The target is Stress-response A/B barrel domain-containing protein.

Target sequence: MIRHILLIKFKDSSPASEINKLKGLFESMPEKVEGVQSVEWGINDSPEGKNKDYTHSVLMTFKDEVGRQNYLPHVEHDALKEVFRPLLEDIVVFDYTF

Starting nanobody: DVQLVESGGGLVQAGGSLRLSCAASGFTISDYYMYWGRQAPGKGREWVSGINPGSGTTAYASSVKGRFTISRDNAKNTLYLQMNNLKPEDTALYYCARIDSPDIFADTYWGQGTQVTVSS

Co-folded model of the target and the binder:
Amino acid sequence: MIRHILLIKFKDSSPASEINKLKGLFESMPEKVEGVQSVEWGINDSPEGKNKDYTHSVLMTFKDEVGRQNYLPHVEHDALKEVFRPLLEDIVVFDYTF
Amino acid sequence: DVQLVESGGGLVQAGGSLRLSCAASGFTISDYYMYWGRQAPGKGREWVSGINPGSGTTAYASSVKGRFTISRDNAKNTLYLQMNNLKPEDTALYYCARIDSPDIFADTYWGQGTQVTVSS
């Protein structure tokens, strides 16, 4: 399996309604894209203040390498990026196989 | 300047074979996720096969697995798609592409494509 982890810093100007739309798009990926096994959306609630202004997370799991390679160029992923890019100030992407 | 130039398409009978080439310039293909996609007239794009940077782990869409083979020649900076046992449903414009992983801001660079037509 492959873990695909996003830590997200949104622009201060990003509307909450658009962030919620993005959440829905991420959560819909297991149904729309073969090989996407699961998606988890998270909001930082750590009391330690070590999140460095990254406030949201996405934890996506691919079944295998076929799933990841299918997702990257997928039209549903392209549609998600169109919503995501205007909202995004910065992102950390971290993948690993397990 | 990033450029991708596909070649090797043509007309072939069902059951036949073709080898597509994608000559890349302006970057080193082994540093990027590279893939072949295809698009039939009036239809959406379909991912066919990809090859990861570095180690070159390959993957295939279920519709082509066992019939198509992706490869690259790093010395020639060229991506290949060997297509065997071709079927009429394989008829499409075939294009190679580069994805700038891992940055979600990164776009895909596309070639102009090469036409493959499979007659029954």

Every structure and binding outcome here is a prediction from a modeled interface, not a measurement.

## Trial 1

We begin with Y35P/G50I/I104M/D107S, numbering each chain sequentially. The binder's Tyr35 rests against target Pro73, and its Gly50 backbone hydrogen-bonds to target Gln69. In its CDR3 loop, Ile104 contacts target Lys81 and Phe84, while Asp107 forms a salt bridge with target Arg85.

Predicted binding is reduced, so the starting nanobody remains our working design. The variant has no reliable placement on the target. Proline may distort a strand, or isoleucine may crowd the interface, but we cannot separate the effects.

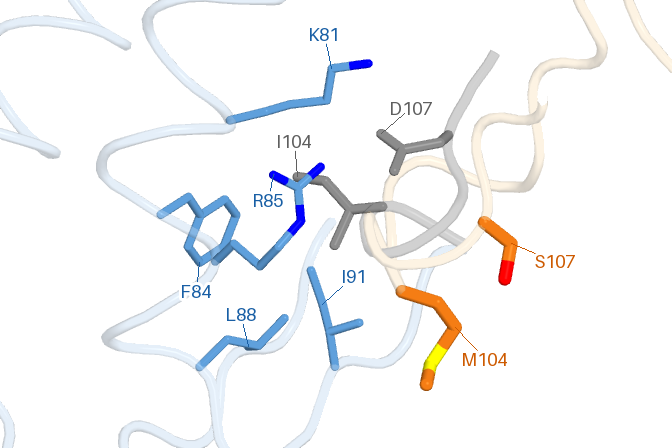
I104M and D107S appear near target Lys81, Phe84 and Arg85, with old side chains gray, new ones orange and target residues blue. Only one of the repeated predictions is pictured each time, with dashes for its possible hydrogen bonds; the text counts only contacts that most of the models share.

## Trial 2

Next comes N52K/I104M/A106Y/D107Q. Asn52, in CDR2, hydrogen-bonds to target Glu65 and Gln69. Binder Ile104 meets target Lys81 and Phe84, while the Ala106 backbone and Asp107 both engage target Arg85.

This is a far poorer predicted binder, and its contacts are uncertain. Lysine might seem a natural partner for target Glu65, but it may be too long to replace asparagine's hydrogen bonds. The other mutations could equally be responsible.

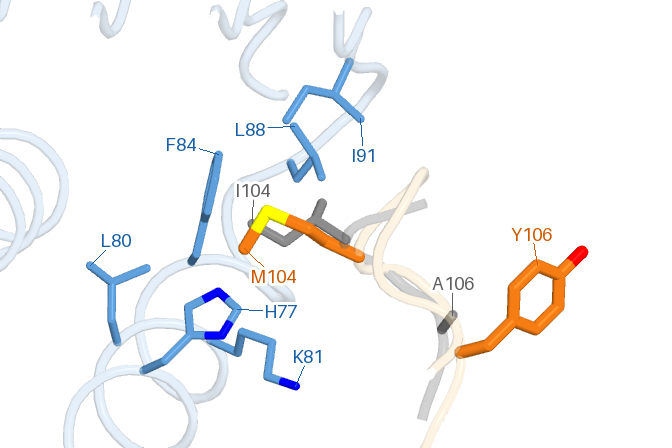
I104M and A106Y are shown with target Lys81, Phe84 and Leu88.

## Trial 3

Now take N52F alone, which puts an aromatic ring where the binder hydrogen-bonds to target Glu65 and Gln69.

The predicted loss is large, and no convincing complex emerges. Phenylalanine's side chain cannot make those bonds, and it is probably too bulky for this polar patch of helix.

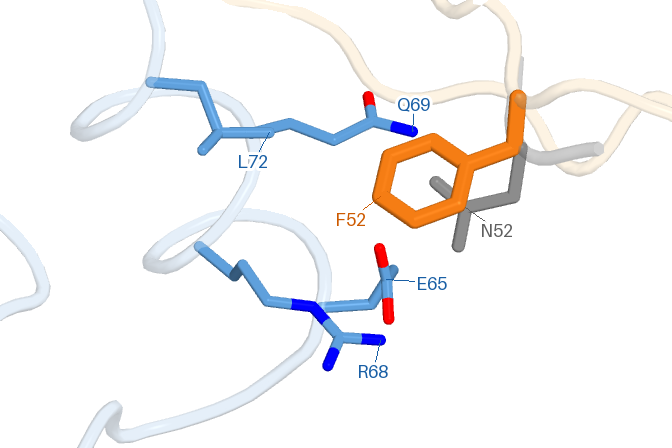
N52F is shown beside target Glu65, Arg68 and Gln69.

## Trial 4

Consider S55K/I104P/A106G/D107N. Ser55, in CDR2, has no consistent partner. In CDR3, Ile104 lies against target Lys81 and Phe84, and Ala106 and Asp107 hold target Arg85.

Predicted binding is improved, and all four mutations enter the working design. Pro104 keeps isoleucine's partners, adds target Leu88 and Ile91, and makes a backbone hydrogen bond to target Arg85. Gly106 retains its position's backbone bond, Asn107 gives up the salt bridge, and Lys55 finds no steady contact. Binder Asp103 and Phe105 also reach target Ile91 and Asp90, respectively. Proline and glycine may reshape the loop to fit this hydrophobic patch, though neither is tested alone.

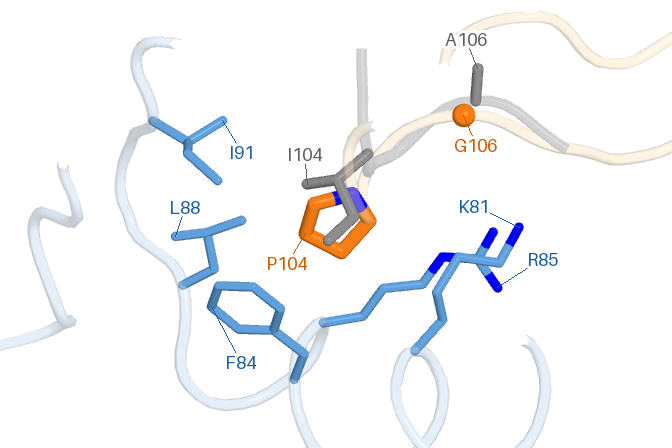
I104P and A106G are shown with target Phe84, Arg85, Leu88 and Ile91.

## Trial 5

N52E/D103Y changes two binder loops. Asn52 bonds to target Glu65 and Gln69, and Asp103 lies against target Ile91 and Val93.

The pair is predicted to be strongly deleterious. We have no trustworthy structure, but glutamate at position 52 would plausibly repel target Glu65. The tyrosine's share is unknown.

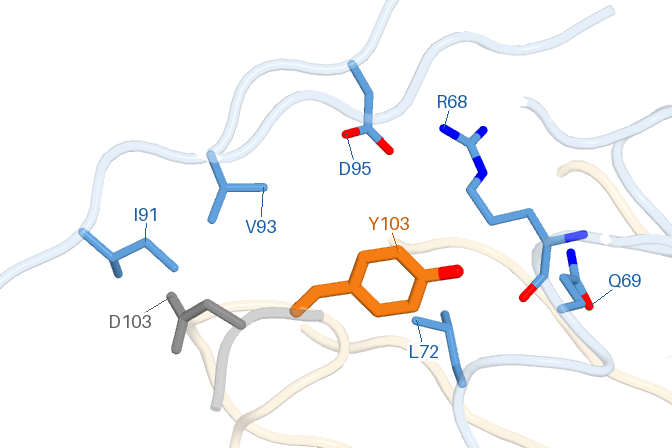
D103Y is overlaid on the working design's pose, near target Ile91, Val93 and Asp95.

## Trial 6

In I51F/N52D/D103K/G106L, binder Ile51 only grazes target Gln69, next to the hydrogen-bonding Asn52. Asp103 contacts target Ile91 and Val93, and the Gly106 backbone bonds to target Arg85.

Predicted binding falls sharply, leaving no dependable contacts to inspect. A negative charge beside target Glu65 is again a suspect, as is the loss of glycine's flexibility in CDR3.

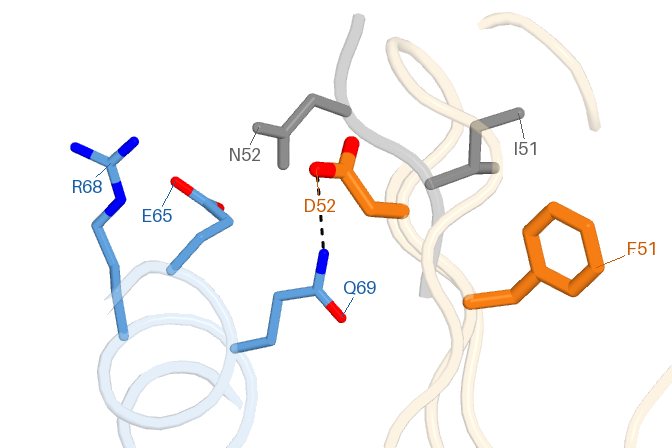
N52D and I51F appear beside target Glu65, Arg68 and Gln69.

## Trial 7

T57S/G106A removes one methyl group and adds another. Both binder residues hydrogen-bond through their backbones, Thr57 to target Gln69 and Gly106 to target Arg85.

The result is a large predicted loss, with no settled binding orientation. Both bonds remain chemically possible, so altered loop shape is a reasonable guess. The starting design accommodates Ala106, although in a different CDR3 sequence.

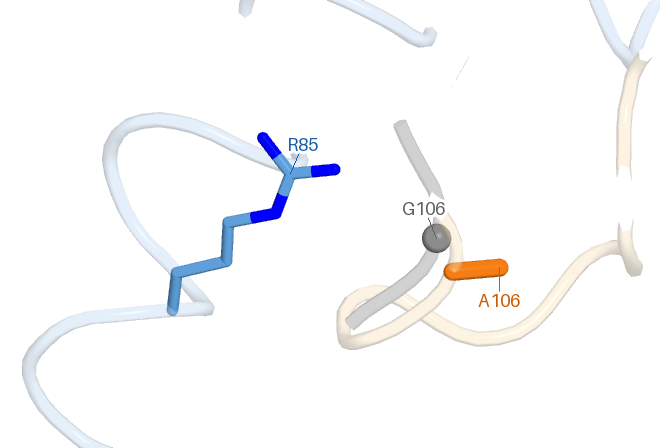
G106A is shown with target Arg85.

## Trial 8

N52L swaps the binder amide that bonds to target Glu65 and Gln69 for a nonpolar group of similar size.

It is predicted to weaken binding. Leu52 still touches both partners, but without hydrogen bonds. Elsewhere, binder Thr57 gains contact with target Glu65, and Pro104 loses target Ile91. Leucine apparently fits better than phenylalanine, yet filling the space seems no substitute for polar bonding.

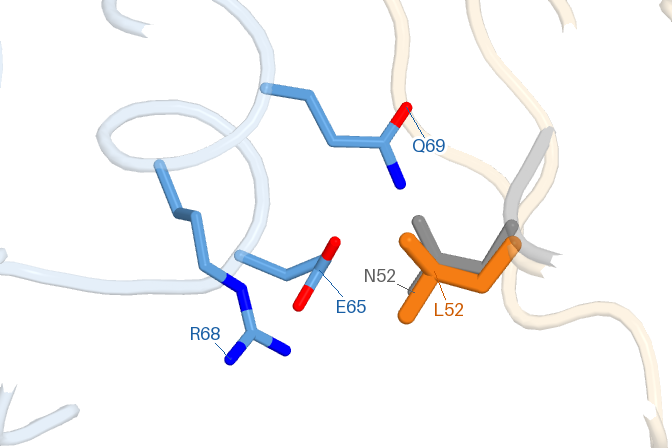
N52L appears with target Glu65, Arg68 and Gln69.

## Trial 9

Now we try Y35V/I99T/D103I/P104L. Binder Tyr35 and Ile99 share target Pro73, with Ile99 also touching target Leu72. Asp103 meets target Ile91 and Val93, while Pro104 covers the target patch around Phe84 and Leu88.

Predicted binding is greatly reduced, and the modeled arrangement is unreliable. Smaller residues at 35 and 99 may leave a gap, and removing proline may loosen CDR3.

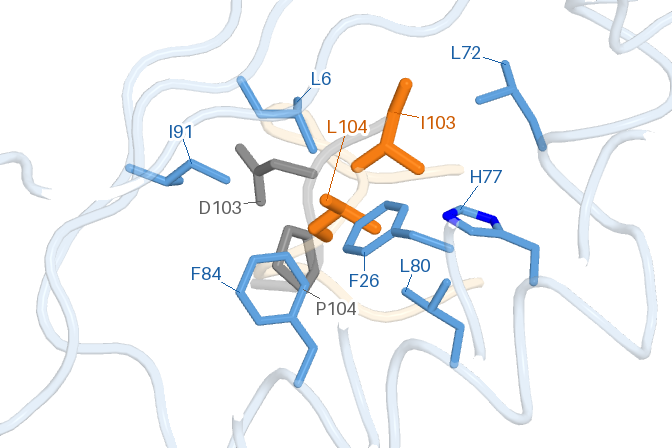
P104L and D103I are shown with target Leu80, Phe84 and Ile91.

## Trial 10

T57N changes just the CDR2 threonine whose backbone bonds to target Gln69.

This variant is a much poorer predicted binder, with no clear docking position. A backbone contact alone does not explain that. Perhaps threonine's branched side chain holds CDR2 in shape, which would also fit the serine result in trial 7.

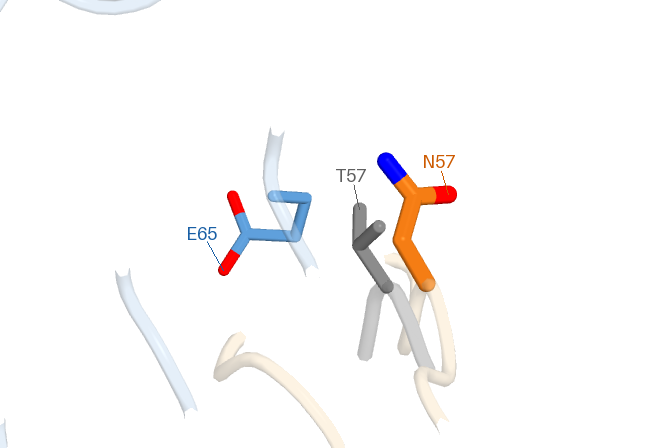
T57N is shown beside target Glu65.

## Trial 11

With N52D/P104N, we alter the binder's link to target Glu65 and Gln69, and the proline nestled among target Lys81, Phe84, Leu88 and Ile91.

Together they are predicted to weaken binding greatly. The new contacts are unresolved, but aspartate lacks asparagine's side-chain hydrogen-bond donor, and Asn104 brings polarity to a largely oily surface. Either could matter.

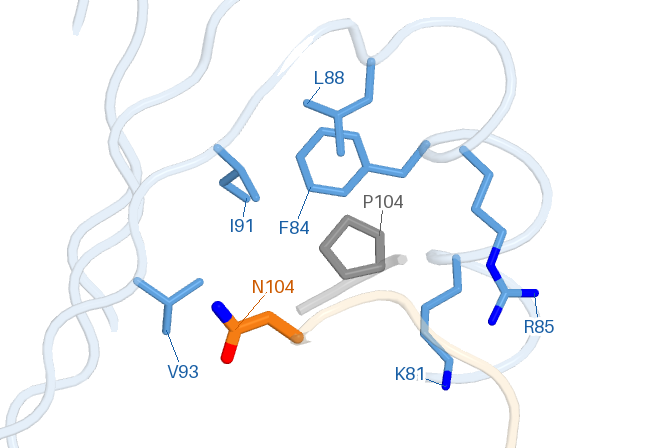
P104N is overlaid on the working design's pose, near target Phe84, Leu88 and Ile91.

## Trial 12

T108S trims a CDR3 residue that only brushes target Lys81.

The mutation is predicted to be deleterious. Serine keeps that faint contact, but others shift. Binder Tyr35 gains target Gln69 and Leu72, and framework Arg45 bonds to the backbone of target Pro73. Meanwhile, binder Ile99, Asp103 and Phe105 lose target Leu72, Ile91 and Asp90, respectively. This suggests that threonine helps position CDR3.

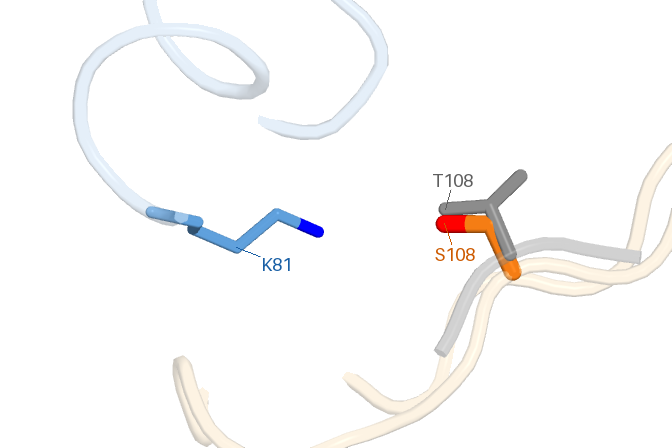
T108S appears next to target Lys81.

## Trial 13

N52H/N107Q enlarges two binder asparagines, the first bonded to target Glu65 and Gln69, the second just reaching target Arg85.

We see a large predicted loss and no credible complex. Histidine can hydrogen-bond, but its ring may not match asparagine's geometry. We cannot rule out a contribution from Gln107.

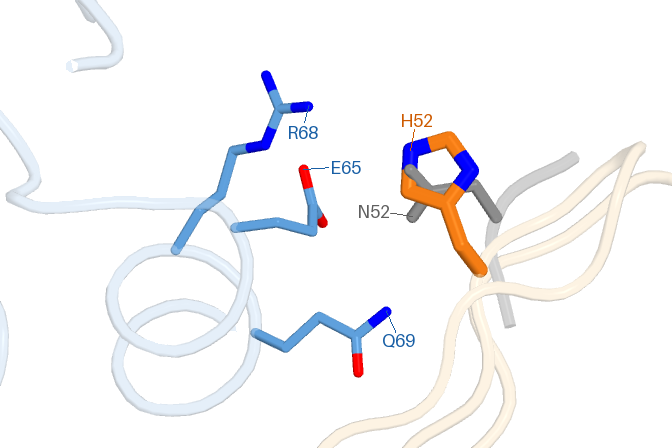
N52H is shown with target Glu65, Arg68 and Gln69.

## Trial 14

Y35L/I99W removes an aromatic side chain from CDR1 and adds one to CDR3. Both old residues contact target Pro73, and Ile99 also meets target Leu72.

This is a better predicted binder, and it becomes the working design. Leu35 sits against target Pro73, and Trp99 against target Leu72. Binder Asp103 trades target Ile91 for a salt bridge with target Arg85, while Phe105 takes over target Lys81 and Phe84 from Pro104. The smaller leucine may make room for tryptophan, but the gain belongs to the pair.

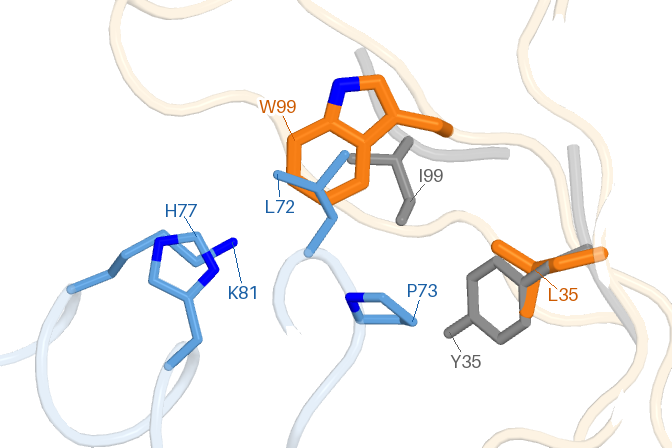
I99W and Y35L appear with target Leu72, Pro73 and His77.

## Trial 15

W99Y puts a smaller aromatic residue where the binder's tryptophan touches target Leu72.

It is predicted to strengthen binding, so the working design takes on Tyr99. The contact with target Leu72 persists, while binder Phe105 loses target Arg85. These contacts do not explain the gain; tyrosine may simply fit the space more comfortably.

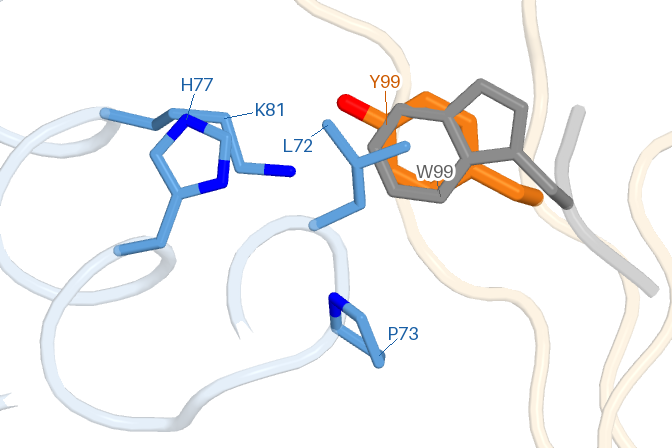
W99Y appears with target Leu72, Pro73 and His77.

## Trial 16

Next is L35Y/K55G/Y99R/T108S. Binder Leu35 and Tyr99 cover target Pro73 and Leu72, respectively. Thr108 skims those two and target Lys81, and Lys55 has no regular partner.

Predicted binding drops steeply, and the variant's placement is uncertain. Arginine may be a poor replacement for a ring against nonpolar leucine, and T108S has already been unfavorable alone.

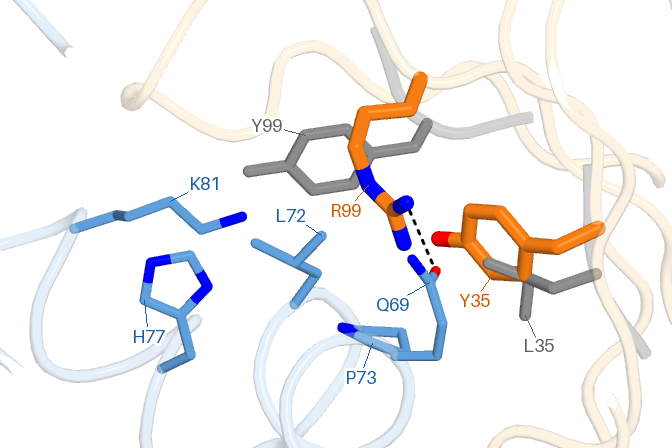
Y99R and L35Y are shown near target Gln69, Leu72 and Pro73.

## Trial 17

L35Y/N52L restores tyrosine where the binder's leucine meets target Pro73, and replaces the asparagine bonded to target Glu65 and Gln69.

The outcome is a predicted loss. Both positions keep their partners, but Leu52 makes no hydrogen bonds, and framework Trp110 loses target Pro73. The missing bonds probably contribute, as in trial 8.

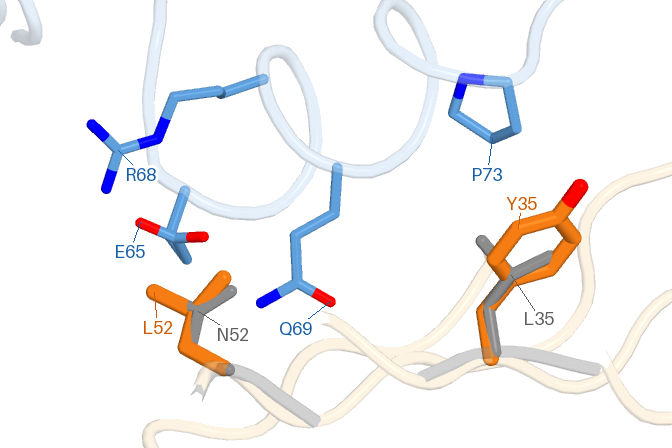
N52L and L35Y appear with target Glu65, Gln69 and Pro73.

## Trial 18

Consider G50A/I51T/F105I/N107Q. The binder's Gly50 backbone bonds to target Gln69, which Ile51 grazes. Phe105 lies against target Leu88 and Ile91, and Asn107 lightly touches target Lys81 and Arg85.

The combination is predicted to be highly deleterious, with no well-defined interface. An added methyl at 50 could crowd target Gln69, and losing the ring at 105 could weaken hydrophobic packing.

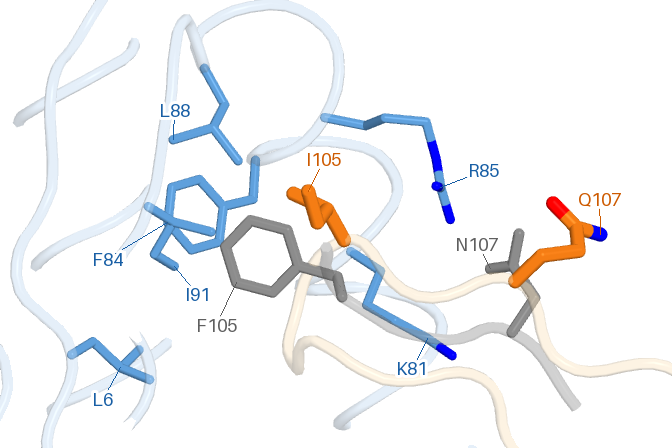
F105I and N107Q are shown with target Arg85, Leu88 and Ile91.

## What the predictions favor

The best design comes from trial 15. It carries Y35L/S55K/I99Y/I104P/A106G/D107N and is a far better predicted binder than the start, with a confidently modeled interface.

Final sequence: DVQLVESGGGLVQAGGSLRLSCAASGFTISDYYMLWGRQAPGKGREWVSGINPGKGTTAYASSVKGRFTISRDNAKNTLYLQMNNLKPEDTALYYCARYDSPDPFGNTYWGQGTQVTVSS

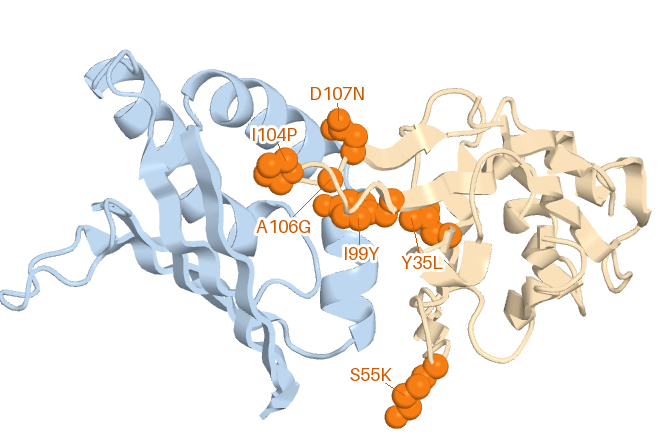
The final complex shows the target in pale blue, the binder in pale orange and the mutated side chains as orange spheres.

So what does this target want? Around its Glu65 and Gln69, the predictions favor a close polar fit: asparagine at binder position 52, backbone hydrogen bonds from Gly50 and Thr57, and packing from Tyr33, Trp47 and Ala59. Every variant replacing Asn52 fares worse, although only phenylalanine and leucine are tested alone.

At target Leu72 and Pro73, they favor binder Leu35 paired with an aromatic residue at 99, tyrosine ahead of tryptophan, with Trp110 alongside. At target Leu88 and Ile91, they favor the binder's nonpolar Pro104 and Phe105, in a loop that also carries Gly106. The original salt bridge from binder Asp107 appears dispensable in that setting.

The predictions argue against bulky or nonpolar residues at binder position 52, and less directly against charged ones. They also discourage even the modest swaps tried at binder Thr57 and Thr108, where a side chain with little target contact may still hold a binding loop in place.